# Designing a minibinder against a sugar ABC transporter ATPase

The target is a sugar ABC transporter ATPase from Burkholderiaceae.

Target sequence: MKKLLLLAPAALALAACGSSGPTRDASQPLVYVTSQRTASYITECLESRLSRVQASSVGGSTELAVGSGSDTAYFVTLTPVSAGAVIKVMRPANAPDDPPEPEMRFDIARCAT

Starting binder sequence: QNSLEDLLKSLSDNESMKELIEIFQEFFKYLSTDPKLAKKELKKFRKVFKKFRKSGSPSVLKKLMEQQGELLMSSMEYALKKAKNQ

Predicted complex (target, then binder):
């Protein structure tokens, strides 16, 4: 009497994956720049300047979810290259304006140089 | 894969970008202790960046350099505005 429990969670996960893919509408990034700083340095720098940063590893890159409460305001992708890192900042649909874009750009610039 | 890294290495080796980054660093060196000198560095940055934008042909590399220069410039402007509101 234990067969049905695993099917329901898997079905819900599959149904959700098709509805909210913000990356499918990859509009122009807010920031797309390079840095001679390592991805580790930039991560630590941004964590010290921003109050809500969640870092994770994604396929050799570091992804930072910059949050406001329970929402994500920005996604920062740091991709290691031989001379440092590539920084790409995306703003998800309906993202809160906290931190405001000028502050986010400023923190990226300070941590990238 | 190697073409992206080669492009980004060309950007990092670009002498105009090196100059812009140096001015950016000088700006923040003076921002808290000599704001008039910091403003002079921002003015210098604008001149160098304007000349860069007017030179050469459109390319992916040039677009990337323009985006990076614009990020640095807007960050200095933001910092000056924030310092004045102190």
């Amino acid at each position: 009497m234990k067969k049905l429990l695993l099917l329901a969670p898997a079905a819900l996960a599959l149904a959700a994956c098709g509805s909210s893919g913000p990356t499918r509408d990859a509009s122009q990034p807010l920031v797309y720049v390079t840095s001679q700083r390592t991805a580790s340095y930039i991560t630590e720098c941004l964590e010290s300047r921003l109050s809500r940063v969640q870092a994770s590893s994604v396929g050799g890159s570091t992804e930072l979810a910059v949050g406001s409460g329970s929402d994500t305001a920005y996604f920062v992708t740091l991709t290691p290259v031989s001379a440092g890192a590539v920084i790409k900042v995306m703003r998800p649909a309906n993202a809160p304006d906290d931190p405001p874009e000028p502050e986010m750009r400023f923190d990226i610039a300070r941590c990238a140089t | 894969q190697n073409s992206l890294e080669d492009l980004l290495k060309s950007l990092s080796d670009n002498e105009s970008m090196k100059e812009l980054i140096e001015i950016f660093q000088e700006f923040f060196k003076y921002l808290s202790t000599d704001p008039k000198l910091a403003k002079k560095e921002l003015k210098k940055f604008r001149k160098v960046f304007k000349k860069f934008r007017k030179s050469g042909s459109p390319s992916v590399l040039k677009k990337l350099m323009e985006q990076q220069g614009e990020l640095l410039m807007s960050s200095m402007e933001y910092a000056l505005k924030k310092a004045k509101n102190q």

Every complex described here is a computed model, and every binding outcome is predicted from those models rather than measured.

## Helix 4 and its neighbouring helices

Is changing the binder's leucine 71 to asparagine predicted to make it less effective at binding the target?

Yes, far less effective, so the starting design remains the template, the best design so far on which each candidate is built. In helix 4, Leu71 lies against the target's strand residues Val31 and Val33 and helix residues Arg105 and Ala109. With asparagine, the binder has no reliable placement, probably because a polar amide suits this largely nonpolar patch poorly.

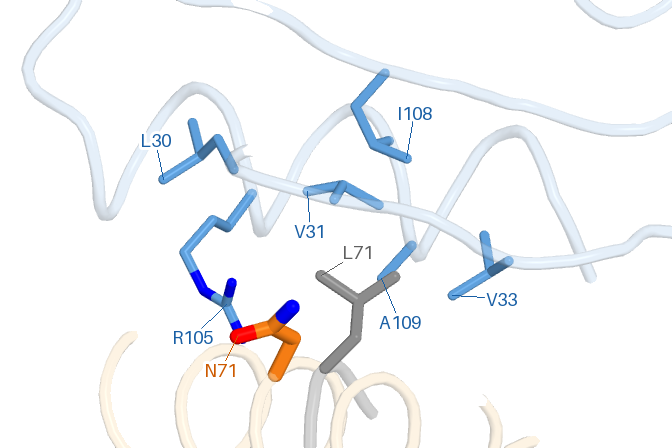
Leucine 71 to asparagine, overlaid on the template's pose near target Val31, Val33, Arg105 and Ala109, with the old side chain gray, the new one orange and target residues blue. Here and below, any dashes link polar atoms that lie close in one sampled model; the text counts only contacts that most of the models share.

A candidate changes leucine 4 to phenylalanine, leucine 11 to arginine, phenylalanine 24 to tyrosine and glutamine 68 to leucine. Would dropping it mean missing a better predicted binder?

No, drop it; predicted binding declines sharply. In the template, Leu4 and Leu11 of helix 1 graze target Tyr32 and Thr34, respectively. Phe24 of helix 2 rests on target Ala109, Arg110 and Thr113, and Gln68 of helix 4 hydrogen-bonds to target Thr34. Leucine cannot replace that bonding, but the candidate's position is uncertain and no single change can be blamed.

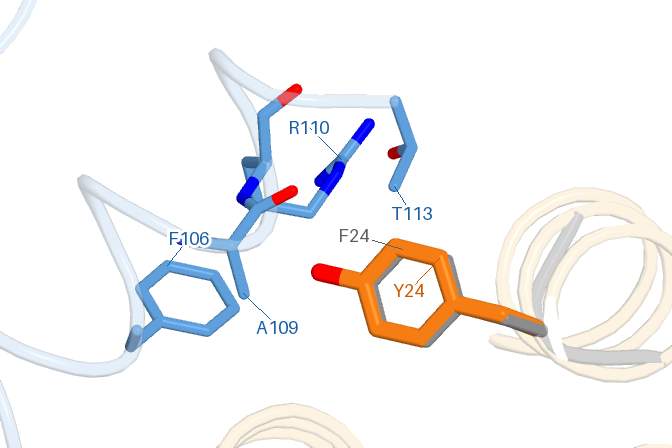
Phenylalanine 24 to tyrosine, overlaid on the template's pose beside target Phe106, Ala109, Arg110 and Thr113.

Does changing leucine 71 to valine strengthen the binder's modelled hold on the target?

No, predicted binding gets much weaker. Valine still meets target Val31, Val33 and Ala109 but no longer reaches Arg105, which also loses its hydrogen bond from binder Ser74. New contacts, from binder Leu8 to target Val81 and binder Leu11 to target Thr34, do not compensate. Position 71 seems to need leucine's reach as well as its nonpolar character.

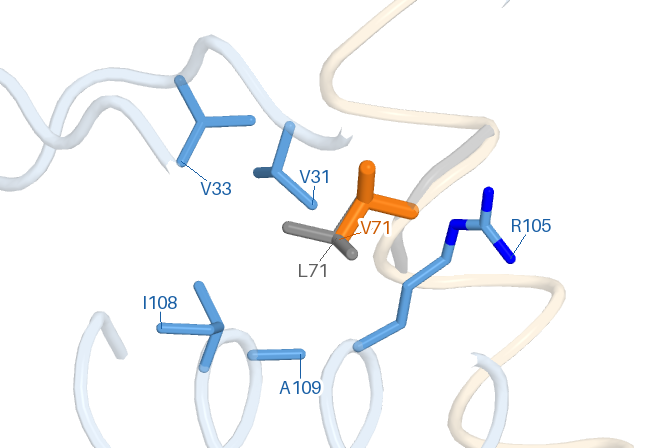
Leucine 71 to valine, with target Val31, Val33, Arg105 and Ala109.

## Helix 1 beside the target's Gln36

Is changing serine 12 to histidine expected to render the binder less effective?

No, it is predicted to bind more effectively. Binder Ser12 only brushes Gln36 in a target loop, whereas histidine settles against it. The larger, polar ring plausibly fills a gap that serine leaves open. His12 is carried forward in the new template.

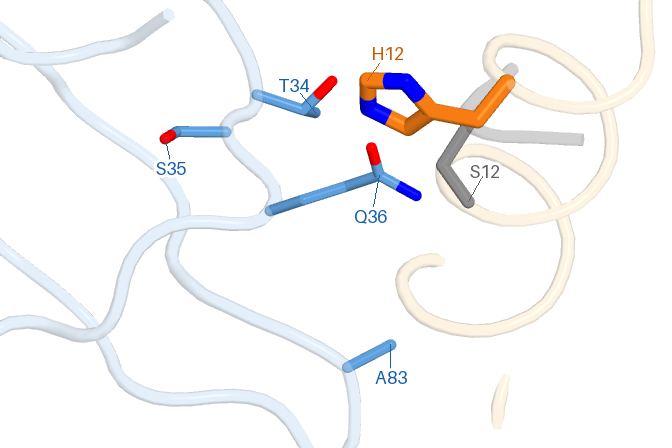
Serine 12 to histidine, with target Thr34, Ser35, Gln36 and Ala83.

## Helices 2, 3 and 4

Suppose the candidate with leucine 71 to proline, serine 74 to tyrosine, serine 75 to methionine and tyrosine 78 to leucine is left out. Is a better predicted binder lost?

No, leave it out; computed binding falls steeply, and the model finds no dependable pose. Beyond the Leu71 patch, the template's Ser74 and Ser75 hydrogen-bond to target Arg105, and its Tyr78 covers target Pro102, Glu103 and Phe106. Proline may distort the helix that carries all these contacts, though its effect is not isolated.

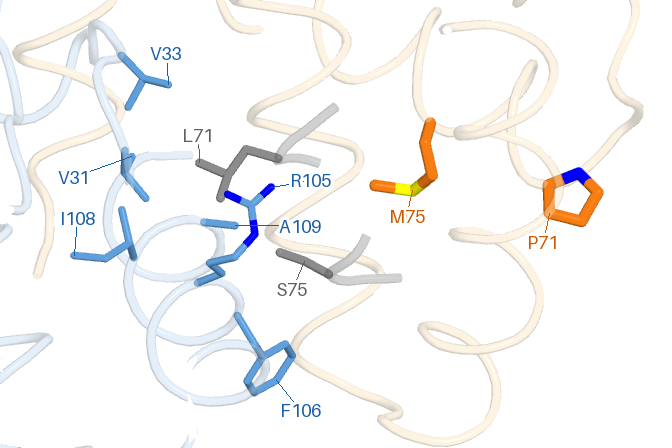
Leucine 71 to proline and serine 75 to methionine, overlaid on the template's pose near target Val31, Val33, Arg105 and Phe106.

Does changing proline 35 to isoleucine tighten the binder's predicted grip?

No, the modelled grip is far weaker. Binder Pro35, in helix 3, makes no lasting contact with the target, yet the candidate cannot be placed with confidence. The contacts do not explain this; an effect on the binder's own fold is one possibility.

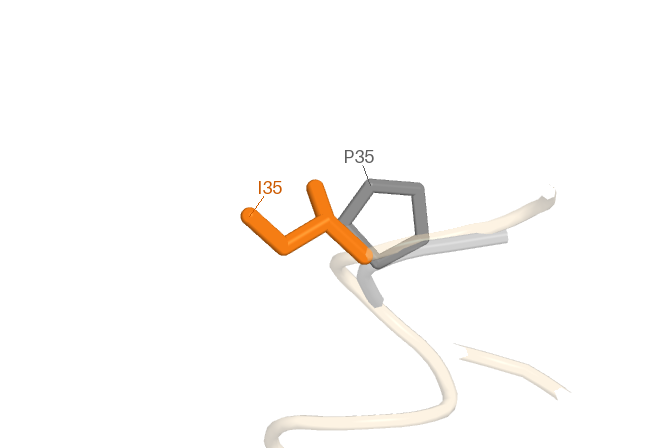
Proline 35 to isoleucine, overlaid on the template's pose, with no target residue near enough to draw.

Together, do phenylalanine 24 to serine, lysine 63 to aspartate, glutamate 70 to tyrosine and serine 75 to alanine make the modelled binder less effective?

Yes, predicted binding is far poorer. Binder Ser24 gives up phenylalanine's contacts with target Ala109, Arg110 and Thr113. Binder Ala75 still touches target Phe106 but lacks the hydroxyl that bonds to the backbone of target Arg105. Binder position 63 has no stable target contact before or after, and position 70 loses a faint one with Arg105. The binder also shifts, and its Ser74 loses its hydrogen bond. A loosened hold on the target's helix is a likely cause, although the changes cannot be separated.

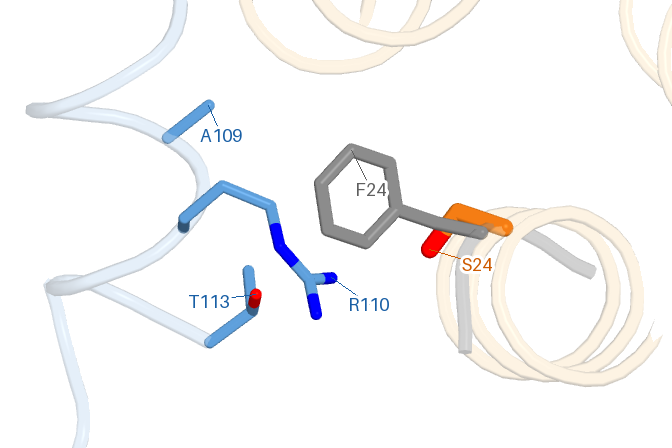
Phenylalanine 24 to serine, with target Ala109, Arg110 and Thr113.

## The target's strand around Thr34

Would dropping glutamine 68 to histidine from the panel mean missing a better predicted binder?

No, drop it; predicted binding declines. Binder Gln68 leans on target Val33 and hydrogen-bonds to the backbone and side chain of target Thr34. Histidine keeps the Val33 contact but loses the bonding. Its ring apparently cannot put a donor and an acceptor where glutamine's flexible side chain does.

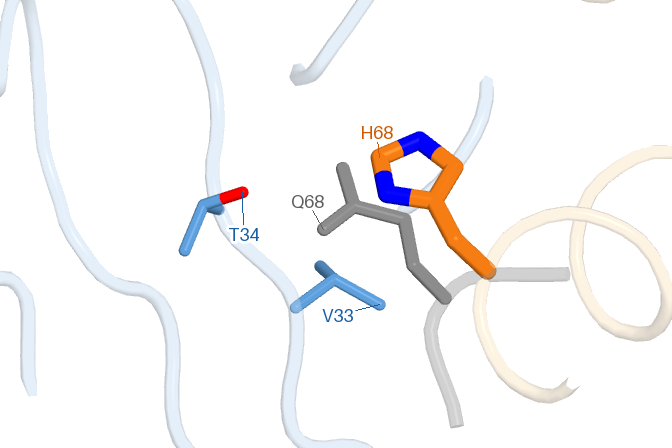
Glutamine 68 to histidine, with target Val33 and Thr34.

Does combining leucine 7 to isoleucine, leucine 8 to phenylalanine, leucine 11 to valine and glutamine 67 to asparagine strengthen the predicted hold?

Yes, it strengthens modelled binding. Where binder Leu8 rests on target Thr34, Phe8 also spreads over Gln36, Val81, Ala83 and Gly84. Binder Ile7 begins to graze target Tyr32 and Thr34, Val11 keeps a light touch on Thr34, and Asn67 loses glutamine's faint contact with target Tyr32 and Val33. Elsewhere, binder Leu4 gains target Thr79, and binder Ile21 gains target Thr113. The broad aromatic ring against the target's loops is an appealing explanation, but the gain belongs to the set. All four changes join His12 in the template.

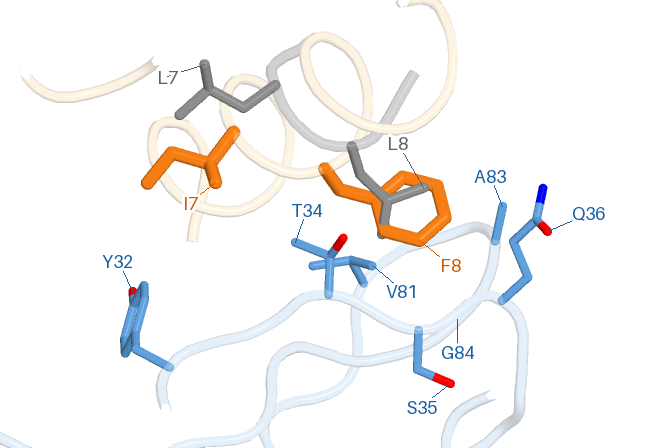
Leucine 8 to phenylalanine and leucine 7 to isoleucine, with target Tyr32, Thr34, Gln36, Val81, Ala83 and Gly84.

Is changing glutamine 68 to alanine predicted to leave the binder less effective?

Yes, far less effective, with no convincing bound arrangement. Alanine's methyl group cannot hydrogen-bond to target Thr34 and probably falls short of target Val33 too. That would fit the milder loss with histidine, which still reaches Val33.

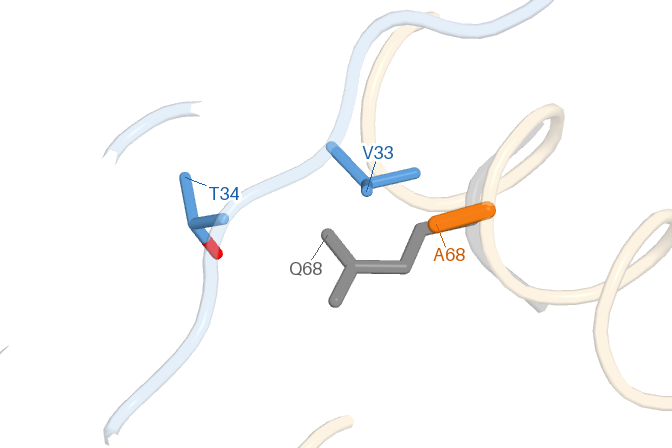
Glutamine 68 to alanine, overlaid on the template's pose beside target Val33 and Thr34.

## The target's helix at Phe106

If serine 75 to aspartate is set aside, does a better predicted binder go with it?

No, set it aside; expected binding drops greatly, and the pose becomes uncertain. In the current template, Ser75 sits against target Phe106. Aspartate brings extra bulk and a negative charge to that aromatic surface, where shedding its surrounding water is probably costly.

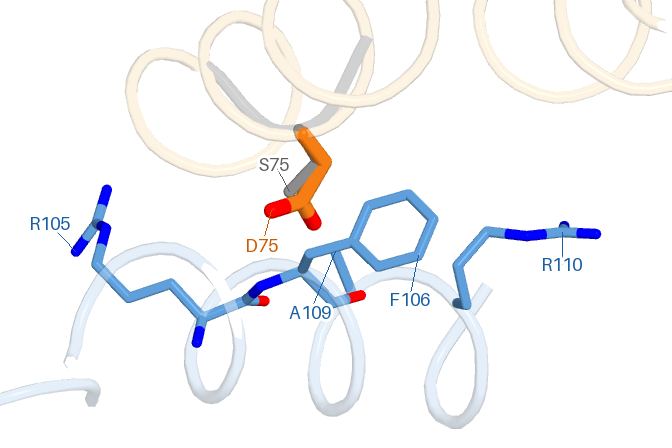
Serine 75 to aspartate, overlaid on the template's pose near target Arg105, Phe106, Ala109 and Arg110.

## The target's loops and adjoining strands

Do glutamine 1 to histidine, glutamate 5 to glutamine, phenylalanine 8 to tryptophan and glutamate 70 to phenylalanine together strengthen computed binding?

No, computed binding gets much weaker, and no trustworthy pose emerges. In the template, Gln1 has no stable target contact and Glu70 only skims target Arg105. Binder Glu5, however, hydrogen-bonds to the backbone and side chain of target Ser82, and Phe8 lies on the same loop. Tryptophan may be too bulky there, or glutamine a poorer partner for Ser82, but neither is tested alone.

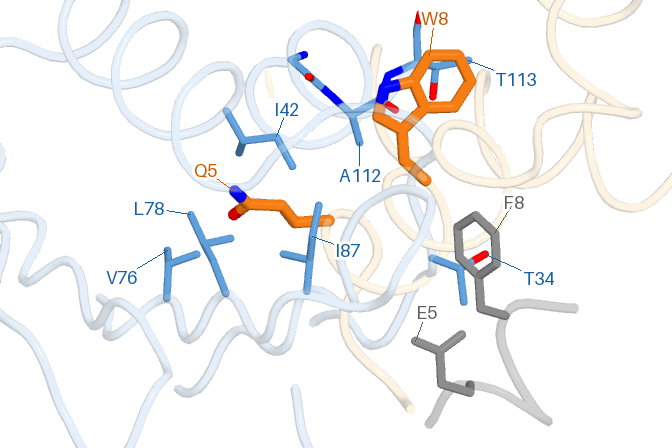
Phenylalanine 8 to tryptophan and glutamate 5 to glutamine, overlaid on the template's pose, with target residues including Thr34, Ile42, Val76, Leu78 and Ile87.

Is the binder predicted to be less effective with glutamate 5 to lysine, histidine 12 to threonine, glutamine 25 to phenylalanine and leucine 71 to isoleucine?

Yes, much less effective, and its placement is unresolved. Lysine reverses the charge facing target Ser82. Threonine replaces a histidine that, in this template, hydrogen-bonds to target Thr34 as well as touching Gln36. Phenylalanine adds bulk near target Thr113, and isoleucine alters the branching against target Val31, Val33, Arg105 and Ala109. Any of these could contribute.

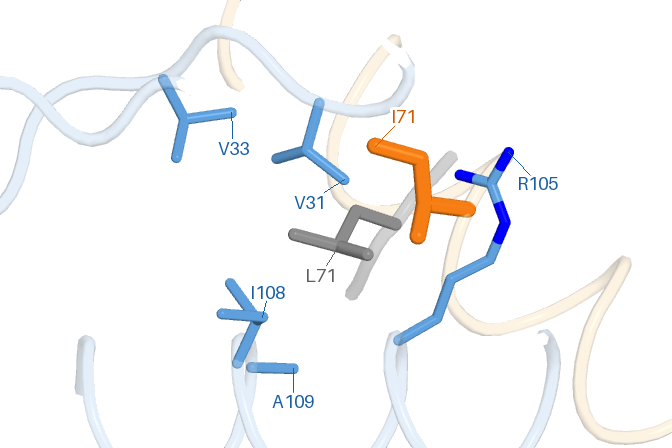
Leucine 71 to isoleucine, with target Val31, Val33, Arg105 and Ala109.

Would passing over glutamine 25 to lysine mean missing a better predicted binder?

No, it is predicted to bind about the same, and the template keeps Gln25. Lysine lies more fully against target Thr113 than glutamine does, but binder Ile21 loses its contact with that residue. One contact seems simply to replace another.

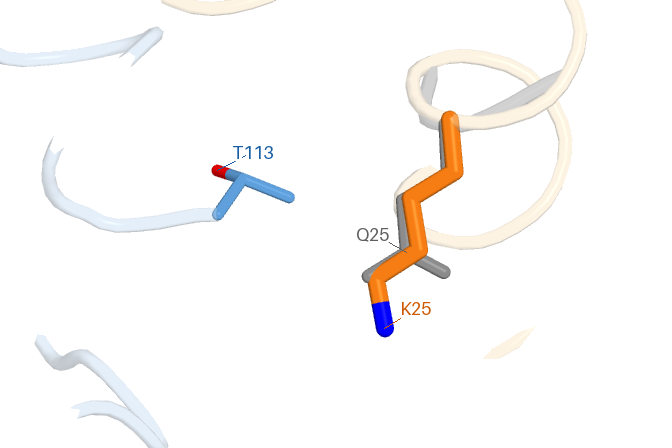
Glutamine 25 to lysine, with target Thr113.

Does changing phenylalanine 8 to tyrosine give the binder a firmer modelled hold?

No, predicted binding stays roughly where it is, so Phe8 remains. Tyrosine keeps target Gln36, Val81 and Gly84 but loses Thr34 and Ala83, while binder His12 gains target Ser35. The site appears to accept either ring, with no net benefit from the hydroxyl.

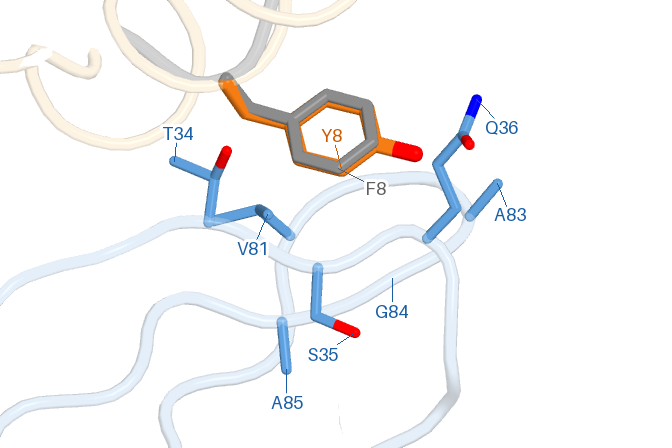
Phenylalanine 8 to tyrosine, with target Thr34, Ser35, Gln36, Val81, Ala83 and Gly84.

Is returning isoleucine 7 to leucine expected to make the binder less effective?

No, it is about equally effective in the prediction, and the template keeps Ile7. Leucine presses against target Tyr32 and Thr34, which isoleucine only grazes, without a clear benefit. This suggests that Ile7 is not essential to the gain made when it arrives with Phe8, Val11 and Asn67.

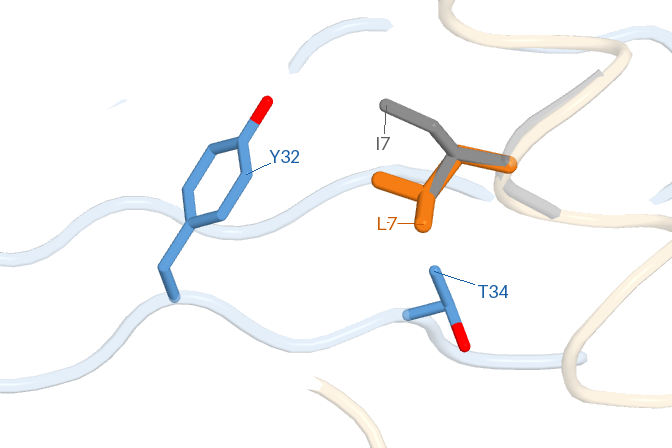
Isoleucine 7 to leucine, with target Tyr32 and Thr34.

## The whole interface

The best design carries serine 12 to histidine, leucine 7 to isoleucine, leucine 8 to phenylalanine, leucine 11 to valine and glutamine 67 to asparagine. It is predicted to bind far better than the starting design, with a confidently modelled interface.

Final binder sequence: QNSLEDIFKSVHDNESMKELIEIFQEFFKYLSTDPKLAKKELKKFRKVFKKFRKSGSPSVLKKLMENQGELLMSSMEYALKKAKNQ

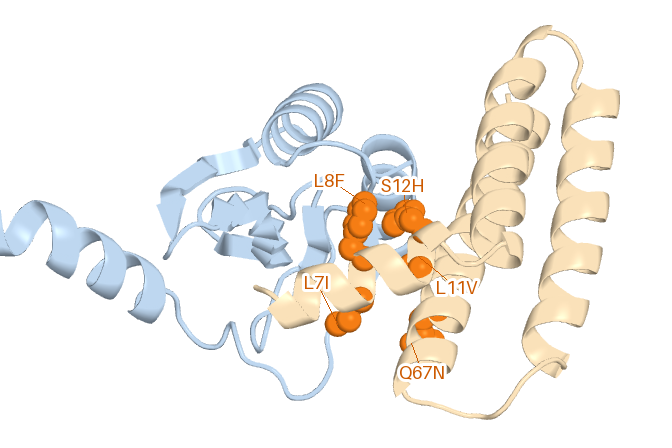
The whole final complex, with the target pale blue, the binder pale orange and side chains that differ from the start as orange spheres.

On helix 4, the predictions favor leucine at position 71, spanning the target's strand and helix, and glutamine at 68, hydrogen-bonding to target Thr34. Single changes support both, and also favor serine over aspartate at 75, against target Phe106. The best design keeps Ser74 bonded to target Arg105 and the aromatic Phe24, Phe28 and Tyr78 along the target's helix, though none of these is tested alone.

On helix 1, the predictions favor histidine at 12 beside target Thr34 and Gln36. Phenylalanine or tyrosine at 8 suits the loop around target Val81, and Glu5 supplies hydrogen bonds to target Ser82, although evidence of their benefit comes from combined changes. Binder positions 7 and 25 tolerate the single changes tried.

The predictions disfavor a shorter or polar side chain at binder position 71, loss of the amide at 68, a negative charge at 75, and isoleucine in place of Pro35, even though that proline lies away from the target.